# Antibody Fv variants against phosphoheptose isomerase

The target was phosphoheptose isomerase, a bacterial enzyme of heptose biosynthesis. The site combined one face of a helix with neighbouring loops and strands.

Target sequence: MKQKIANTIRESIAVKEAICQDEQLLNTIQQVAETITHSLQTDNKILFCGNGGSAADAQHLAAEFSGRFYKDRTPLYAEALHCNTSYMTAVGNDYGYDQVYARILQGIGKPGDVLVAISTSGNSVNILEAIKTAKEKGMIVVSMTGSTGGKMKEGSDFLINIPSTDTPRIQEAHITVGHIICEIVENNLFG

Starting Fv: VH: QVQLVQSGAEVKKPGASVKVSCKASGYTFTDYLINWVRQAPGQGLEWMGDIVPRTGKTQYDKKFQGRVTMTRDTSISTAYMELSRLRSDDTAVYYCARIPLNPLSPTGIFVWGQGTTVTVSS VL: DIQMTQSPSFLSASVGDRVTITCRASQGNPYFLAWYQQKPEKAPKRLIYAGSRLDSGVPSRFSGSGSGTEFTLTISSLQPEDFATYYCQQFYLGQGTFGQGTKLEIK

Computed backbone of the complex, before any changes:
Amino acid sequence: MKQKIANTIRESIAVKEAICQDEQLLNTIQQVAETITHSLQTDNKILFCGNGGSAADAQHLAAEFSGRFYKDRTPLYAEALHCNTSYMTAVGNDYGYDQVYARILQGIGKPGDVLVAISTSGNSVNILEAIKTAKEKGMIVVSMTGSTGGKMKEGSDFLINIPSTDTPRIQEAHITVGHIICEIVENNLFG
Amino acid sequence: QVQLVQSGAEVKKPGASVKVSCKASGYTFTDYLINWVRQAPGQGLEWMGDIVPRTGKTQYDKKFQGRVTMTRDTSISTAYMELSRLRSDDTAVYYCARIPLNPLSPTGIFVWGQGTTVTVSS
Amino acid sequence: DIQMTQSPSFLSASVGDRVTITCRASQGNPYFLAWYQQKPEKAPKRLIYAGSRLDSGVPSRFSGSGSGTEFTLTISSLQPEDFATYYCQQFYLGQGTFGQGTKLEIK
Repeated sequence: MKQKIANTIRESIAVKEAICQDEQLLNTIQQVAETITHSLQTDNKILFCGNGGSAADAQHLAAEFSGRFYKDRTPLYAEALHCNTSYMTAVGNDYGYDQVYARILQGIGKPGDVLVAISTSGNSVNILEAIKTAKEKGMIVVSMTGSTGGKMKEGSDFLINIPSTDTPRIQEAHITVGHIICEIVENNLFG
Repeated sequence: QVQLVQSGAEVKKPGASVKVSCKASGYTFTDYLINWVRQAPGQGLEWMGDIVPRTGKTQYDKKFQGRVTMTRDTSISTAYMELSRLRSDDTAVYYCARIPLNPLSPTGIFVWGQGTTVTVSS
Repeated sequence: DIQMTQSPSFLSASVGDRVTITCRASQGNPYFLAWYQQKPEKAPKRLIYAGSRLDSGVPSRFSGSGSGTEFTLTISSLQPEDFATYYCQQFYLGQGTFGQGTKLEIK
């Protein structure tokens, strides 16, 4: 049992080591941080969406901007798209769950806003619909996914594709990369 | 049709100020940045700063900080650039330009005004 | 402060030539990099945005490429109307810096 636990942890480490060796992915992460910095400097906002554990990641990362991360600084405009549960149930019931993120973006998405779309498979339909709507609204699309990219490749301005196909390992890397982006952006704006 | 129309040529003495206007039409004024760029005779393009029309937030190149003020009036879709304490080396053509808020979007048609010649001479 | 250095500053070439102009940034976000063409007495015209994306109505003989802090504008087969001055620009951390320009003349 302890060896199985240790091996699982080693799998998570191996994914992060593979990220460190992927110079193109590291460049993409840097570019995403710089792009988010620019959007916040032009009074735009950062919106996050995901399902399940990736919804938790969306909410978590939005709070690092809107609250704080390392620095005591002014709040930044960031929101996760799933947090109004009345909205989620009403739109899910009336229009279908595939539309819950796309519909809110029709109302609040503006040119220069950033969508951070999170799907470990890259194939979640409500995430794909959100990406389509974000493009129509003139938003910048940052996609966080697994190694294949899935259908999210299309429509993404930036693709952060974790070198794994195992959802828990991908999500561990997603939050790691998300925190790094938060730190870079905070340092760019307040450092 | 997207258009930026600038105010006419100005002749100024050293130490004076100039205020150039840039009237936008054919698009939603508050959805784009307004950029100010100048070009001295025979010289390259020089970025001066920009303004976010919705909020009035500005960013200036350090070379012009303390001398430049960029403003806008959203009710008439007009941006302004004022440069004070003019010197002879401020003689240039001054351009406003519309810049997309999403730099990756093809809908971000990059549009320049026609330019305003400012001549500073004694 | 961000420095944008273009090379060469001056280029003489013949119609039909392939030319390359390089822009090097001291730091930057390559997705905010643009290339402009300016003819005498005219406002600049954007050719390339986001490092490599061709603006609407720009001929396909123009292309942009690059990564990190080094970017290139390539004209695959010069036409008579391409003789102009070319500028790169990067917008980074609230600063929109131009390169010093490259004048392209007919040999």

HC and LC denote the binder's heavy and light chains, each numbered sequentially rather than by an antibody scheme. Nothing was assayed; all structures and effects on binding were model predictions.

In the starting model, the LC lay along the target helix from Gln31 to Gln41. HC CDR2 met target Gln41, Thr42 and Asp43, while HC CDR3 reached target residues including Pro111, Gly138, Ile140 and Phe158. Each variant was built on and compared with the baseline, the best design up to that point.

## 1. HC V52Y

Grafting HC V52Y onto the baseline greatly loosened its predicted grip on the target. HC Val52, in CDR2, had rested against target Thr42, whereas the tyrosine variant could not be placed reliably. The aromatic ring was probably too large for the space at the end of the helix.

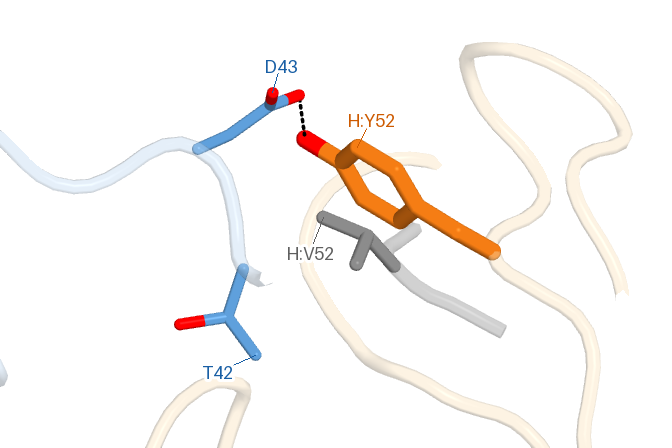
HC V52Y beside target Thr42 and Asp43, with the old side chain in gray, the new one in orange and target residues in blue. The close-ups each come from a single predicted structure, whose polar contacts are dashed; the text goes by what most predictions agree on, which may be fewer bonds.

## 2. HC D31F + HC P103H + LC F32T

Versus the baseline, HC D31F + HC P103H + LC F32T was predicted to be a much weaker binder. HC Asp31 had only grazed target Pro111, as had HC Pro103 target His38 and Ile140, while LC Phe32 had packed against target Thr35 and His38. The variant gave no dependable binding geometry. Losing the ring against the helix was a plausible cause, but the edits were not separated.

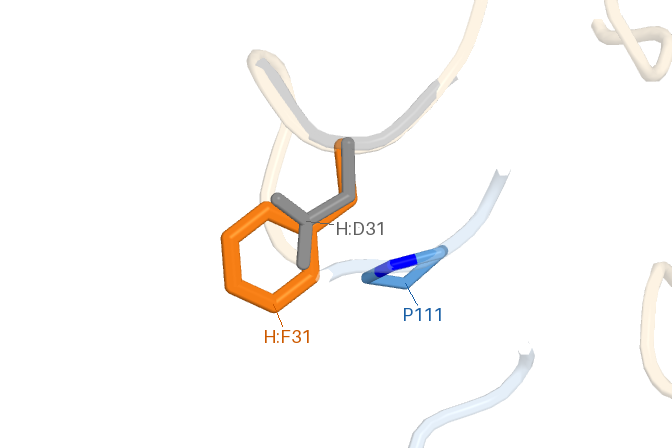
HC D31F near target Pro111, with the variant overlaid on the baseline pose.

## 3. LC G28N

The LC G28N variant was predicted to engage the target less strongly than the baseline did. LC Gly28, in CDR1, had made only marginal contact with target Glu34, and the variant's placement was uncertain. So slight a contact explained little; glycine may have allowed a loop shape less accessible to asparagine.

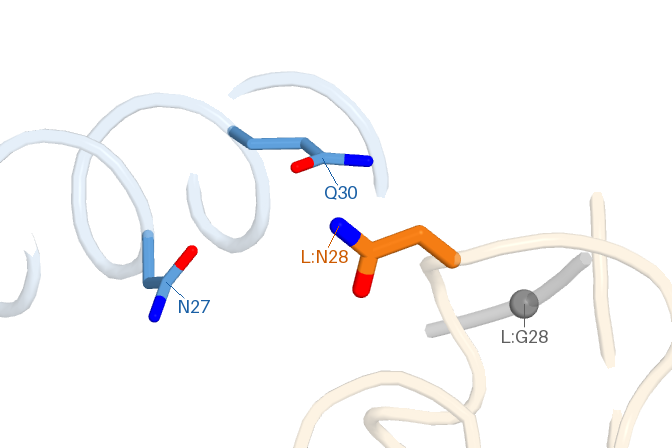
LC G28N near target Asn27 and Gln30, overlaid on the baseline pose.

## 4. HC T55S

Following HC T55S, the modelled complex showed greatly improved binding. In CDR2, HC Thr55 had packed against target Asp43, whereas serine formed a hydrogen bond with it. Removing the methyl group probably let the hydroxyl turn toward this acidic loop residue. Although HC Asn102 stopped packing against target Gly138, the variant became the baseline.

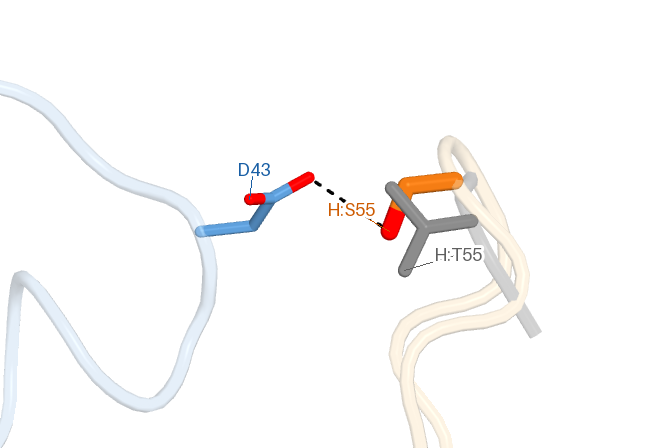
HC T55S beside target Asp43.

## 5. LC G94T

In the presence of LC G94T, predicted binding appeared sharply diminished. The backbone of LC Gly94, in CDR3, had hydrogen-bonded to target Gln41; threonine merely leaned against that residue. A branched side chain may have shifted the backbone out of bonding position. Added packing between HC Ser55 and target Asp43 did not compensate.

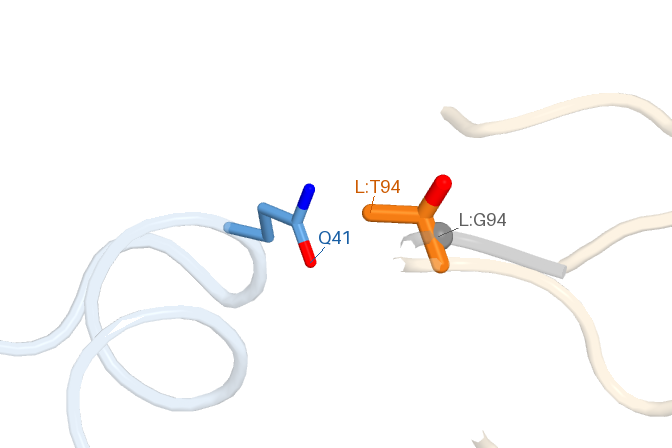
LC G94T beside target Gln41.

## 6. HC S55N + LC N29D + LC Y31T

Adding HC S55N + LC N29D + LC Y31T to the baseline loosened its computed grip. HC Asn55 kept the hydrogen bond to target Asp43 and also packed there, while HC Lys57 ceased to do so. LC Asp29 stayed peripheral but put a negative charge near target Glu34. LC Tyr31 had lain against target Gln31 and Phe158, whereas threonine only brushed Gln31 and Thr35. Either repulsion or lost packing could have contributed.

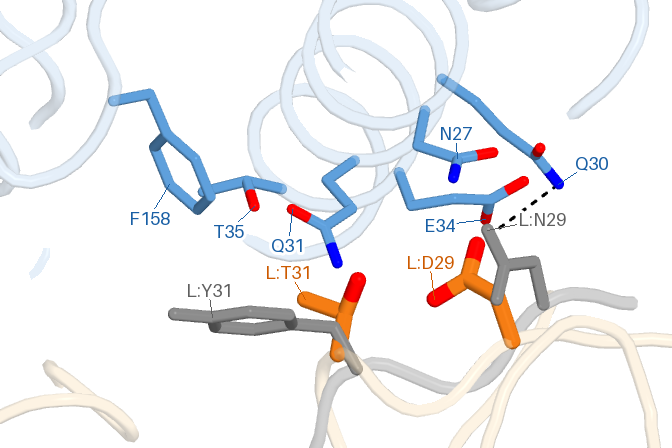
LC N29D + LC Y31T with target Asn27, Gln30, Gln31, Glu34, Thr35 and Phe158.

## 7. HC N102L

Against the baseline, HC N102L was expected to be by far the weaker binder. HC Asn102, in CDR3, had hydrogen-bonded to the backbone of target Gly138 and rested on Ile140. No trustworthy pose emerged with leucine, which is similar in size but lacks the amide that probably anchored this loop.

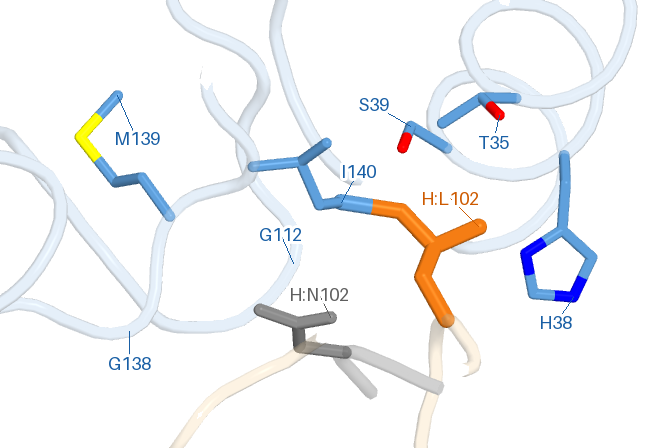
HC N102L among target residues including His38, Gly138, Met139 and Ile140.

## 8. HC I99T

In the model, the HC I99T variant engaged the target far less strongly than the baseline did. HC Ile99 had no consistent target contact and the variant had no reliable pose, so contacts did not explain the loss. Isoleucine may have supported CDR3 from its base.

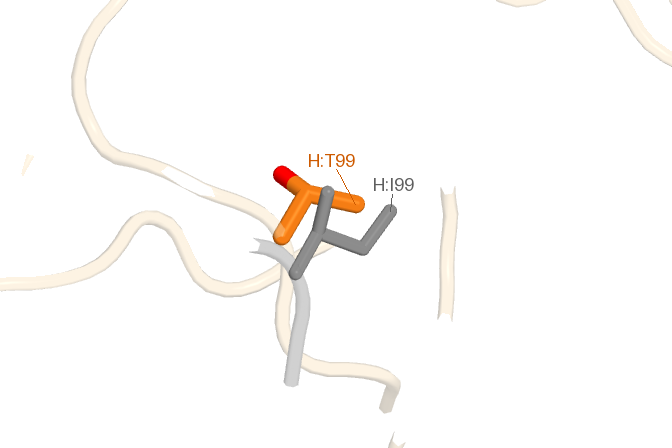
HC I99T overlaid on the baseline pose, with no target residue near enough to draw.

## 9. HC N102I

After HC N102I, the complex showed severely impaired predicted binding. Isoleucine could not supply the side-chain hydrogen bond that asparagine had made to target Gly138, and the binding geometry was unresolved. Together with the leucine result, this suggested that hydrophobic bulk near target Ile140 was no substitute for a polar link to the backbone.

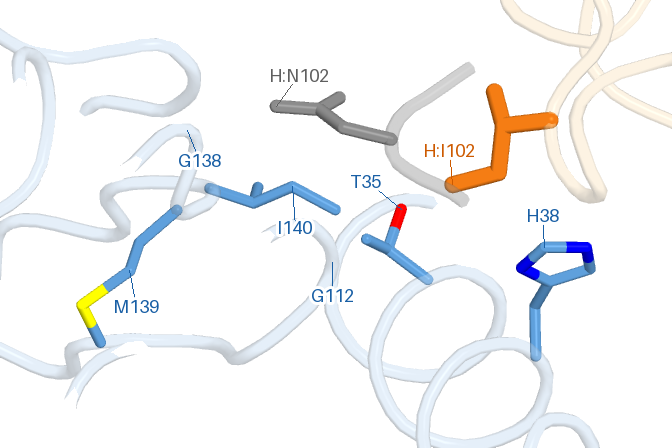
HC N102I overlaid on the baseline pose, near target His38, Gly138, Met139 and Ile140.

## 10. HC K57E

With HC K57E present, computed binding appeared greatly diminished. HC Lys57, in CDR2, had hydrogen-bonded to the backbone of target Leu40 and lain alongside Asp43. The variant could not be positioned with confidence. Glutamate removed a hydrogen-bond donor and probably repelled the target aspartate.

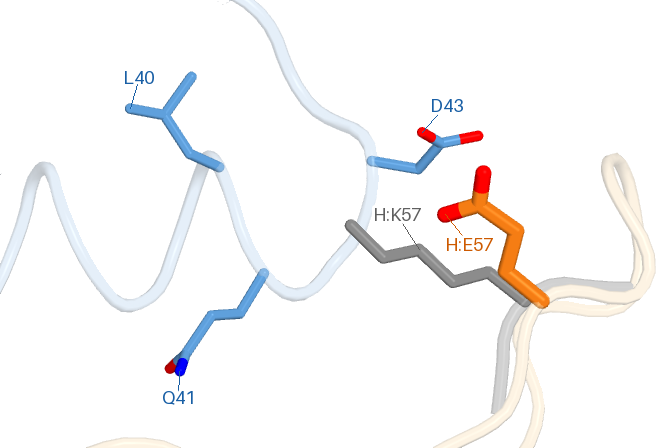
HC K57E overlaid on the baseline pose, beside target Leu40, Gln41 and Asp43.

## 11. HC V52I + HC L101F + LC Y31L

Grafting HC V52I + HC L101F + LC Y31L onto the baseline weakened its predicted hold. HC Ile52 kept target Thr42 and added Asp43. HC Phe101 packed against target Thr42 and Pro111, which leucine had only skimmed, and LC Leu31 retained target Gln31 and Phe158.

Elsewhere, HC Leu33 lost target Thr42, HC Lys57 lost its hydrogen bond to target Leu40, and LC Phe32 exchanged target Thr35 for Glu34. The extra HC bulk may have displaced useful neighbouring contacts, though no single edit could be blamed.

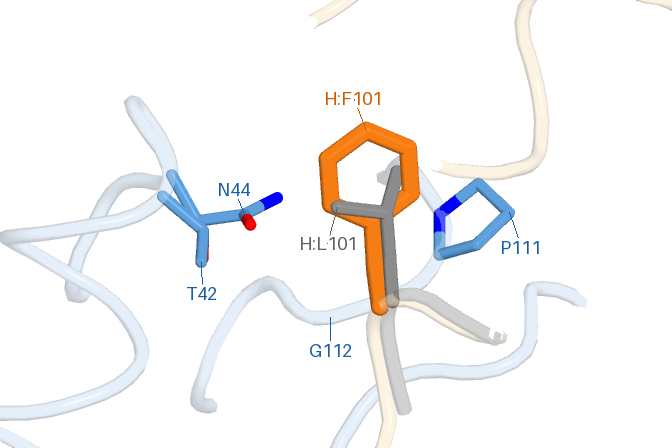
HC L101F with target Thr42, Asn44, Pro111 and Gly112.

## 12. LC Y31V

Versus the baseline, LC Y31V was predicted to be the stronger binder. Like tyrosine, valine sat against target Gln31 and Phe158, while HC Pro103 lost its packing with target His38. These contacts did not account for the gain, although a compact nonpolar group may have fitted better between helix and strand. The edit joined HC T55S in the baseline.

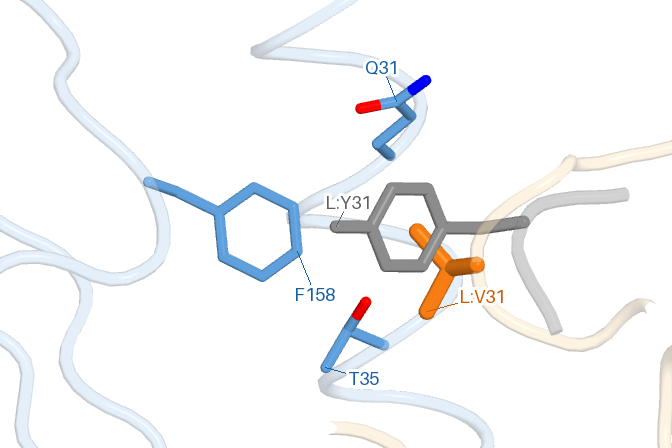
LC Y31V with target Gln31, Thr35 and Phe158.

## 13. HC R54K + HC L101F + LC F32P

The HC R54K + HC L101F + LC F32P variant was computed to engage the target far less strongly than the baseline did. HC Arg54 had been near the like-charged target Lys110, and lysine preserved that charge. HC Leu101 had contacted target Pro111, and LC Phe32 had covered target Thr35 and His38. No credible pose was obtained. Proline may have both removed aromatic packing and distorted LC CDR1, but its effect was not isolated.

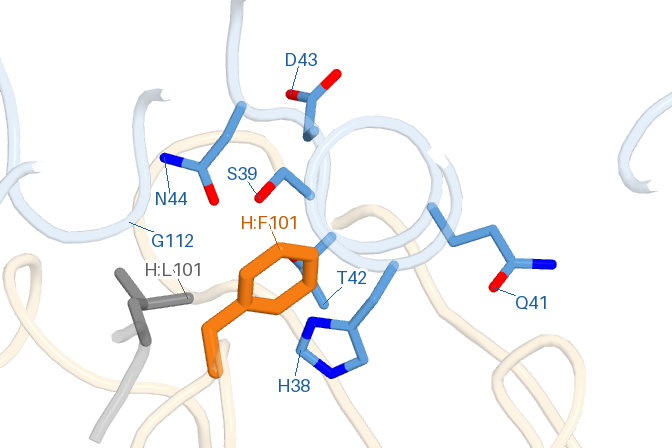
HC L101F overlaid on the baseline pose, near target His38, Thr42, Asn44 and Gly112.

## 14. HC I109G + HC F110V + LC V31I

Following HC I109G + HC F110V + LC V31I, the modelled complex showed improved binding. Neither HC CDR3 position contacted the target steadily, before or after. LC Ile31 kept target Gln31 and traded Phe158 for Thr35. HC Pro103 regained target His38, while LC Asn29 stopped packing against target Glu34. Better seating on the helix or an indirect adjustment of HC CDR3 could have been responsible. All three edits were retained.

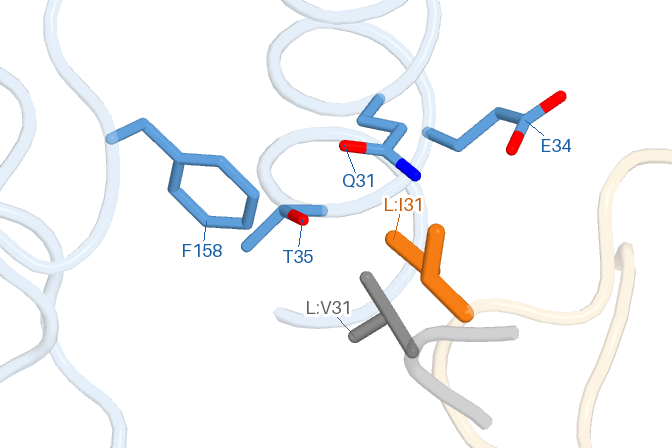
LC V31I with target Gln31, Glu34, Thr35 and Phe158.

## Best design

Variant 14 was the best overall, differing from the start by HC T55S + HC I109G + HC F110V + LC Y31I. It was predicted to bind far better than the starting Fv, with a confidently modelled interface.

Final Fv: VH: QVQLVQSGAEVKKPGASVKVSCKASGYTFTDYLINWVRQAPGQGLEWMGDIVPRSGKTQYDKKFQGRVTMTRDTSISTAYMELSRLRSDDTAVYYCARIPLNPLSPTGGVVWGQGTTVTVSS VL: DIQMTQSPSFLSASVGDRVTITCRASQGNPIFLAWYQQKPEKAPKRLIYAGSRLDSGVPSRFSGSGSGTEFTLTISSLQPEDFATYYCQQFYLGQGTFGQGTKLEIK

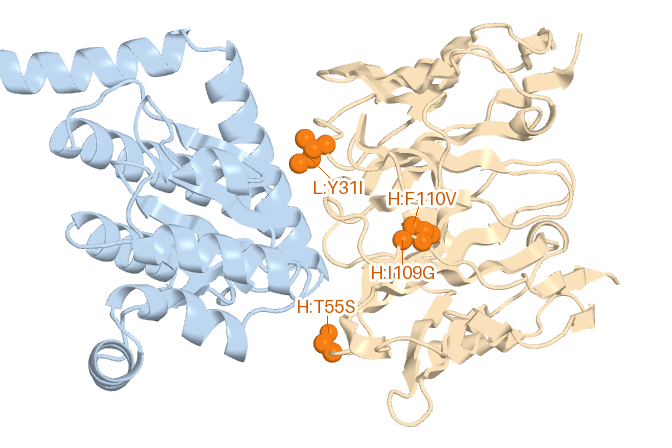
The whole final complex, with the target in pale blue, the binder in pale orange and side chains differing from the start as orange spheres.

## What the predictions favored

The predictions favored specific polar anchors on the HC: a small hydroxyl at Ser55 for target Asp43, a positive donor at Lys57 for the backbone of target Leu40 and Gln41, and an amide at Asn102 for the backbone of target Gly138 and Met139. Glycine was preferred at LC position 94, where the backbone bonded to target Gln41.

Around these, they favored closely fitting nonpolar groups: HC Val52 on target Thr42, valine or isoleucine at LC position 31 against target Gln31, and probably the LC Phe32 ring on target Thr35 and His38. HC Leu104, LC Tyr92 and LC Leu93 also contacted the target but were never varied.

The models argued against hydrophobic replacements for HC Asn102, charge reversal at HC Lys57, a large ring at HC position 52, and added side chains at LC Gly28 or Gly94. They also favored keeping HC Ile99, despite its lack of steady target contact.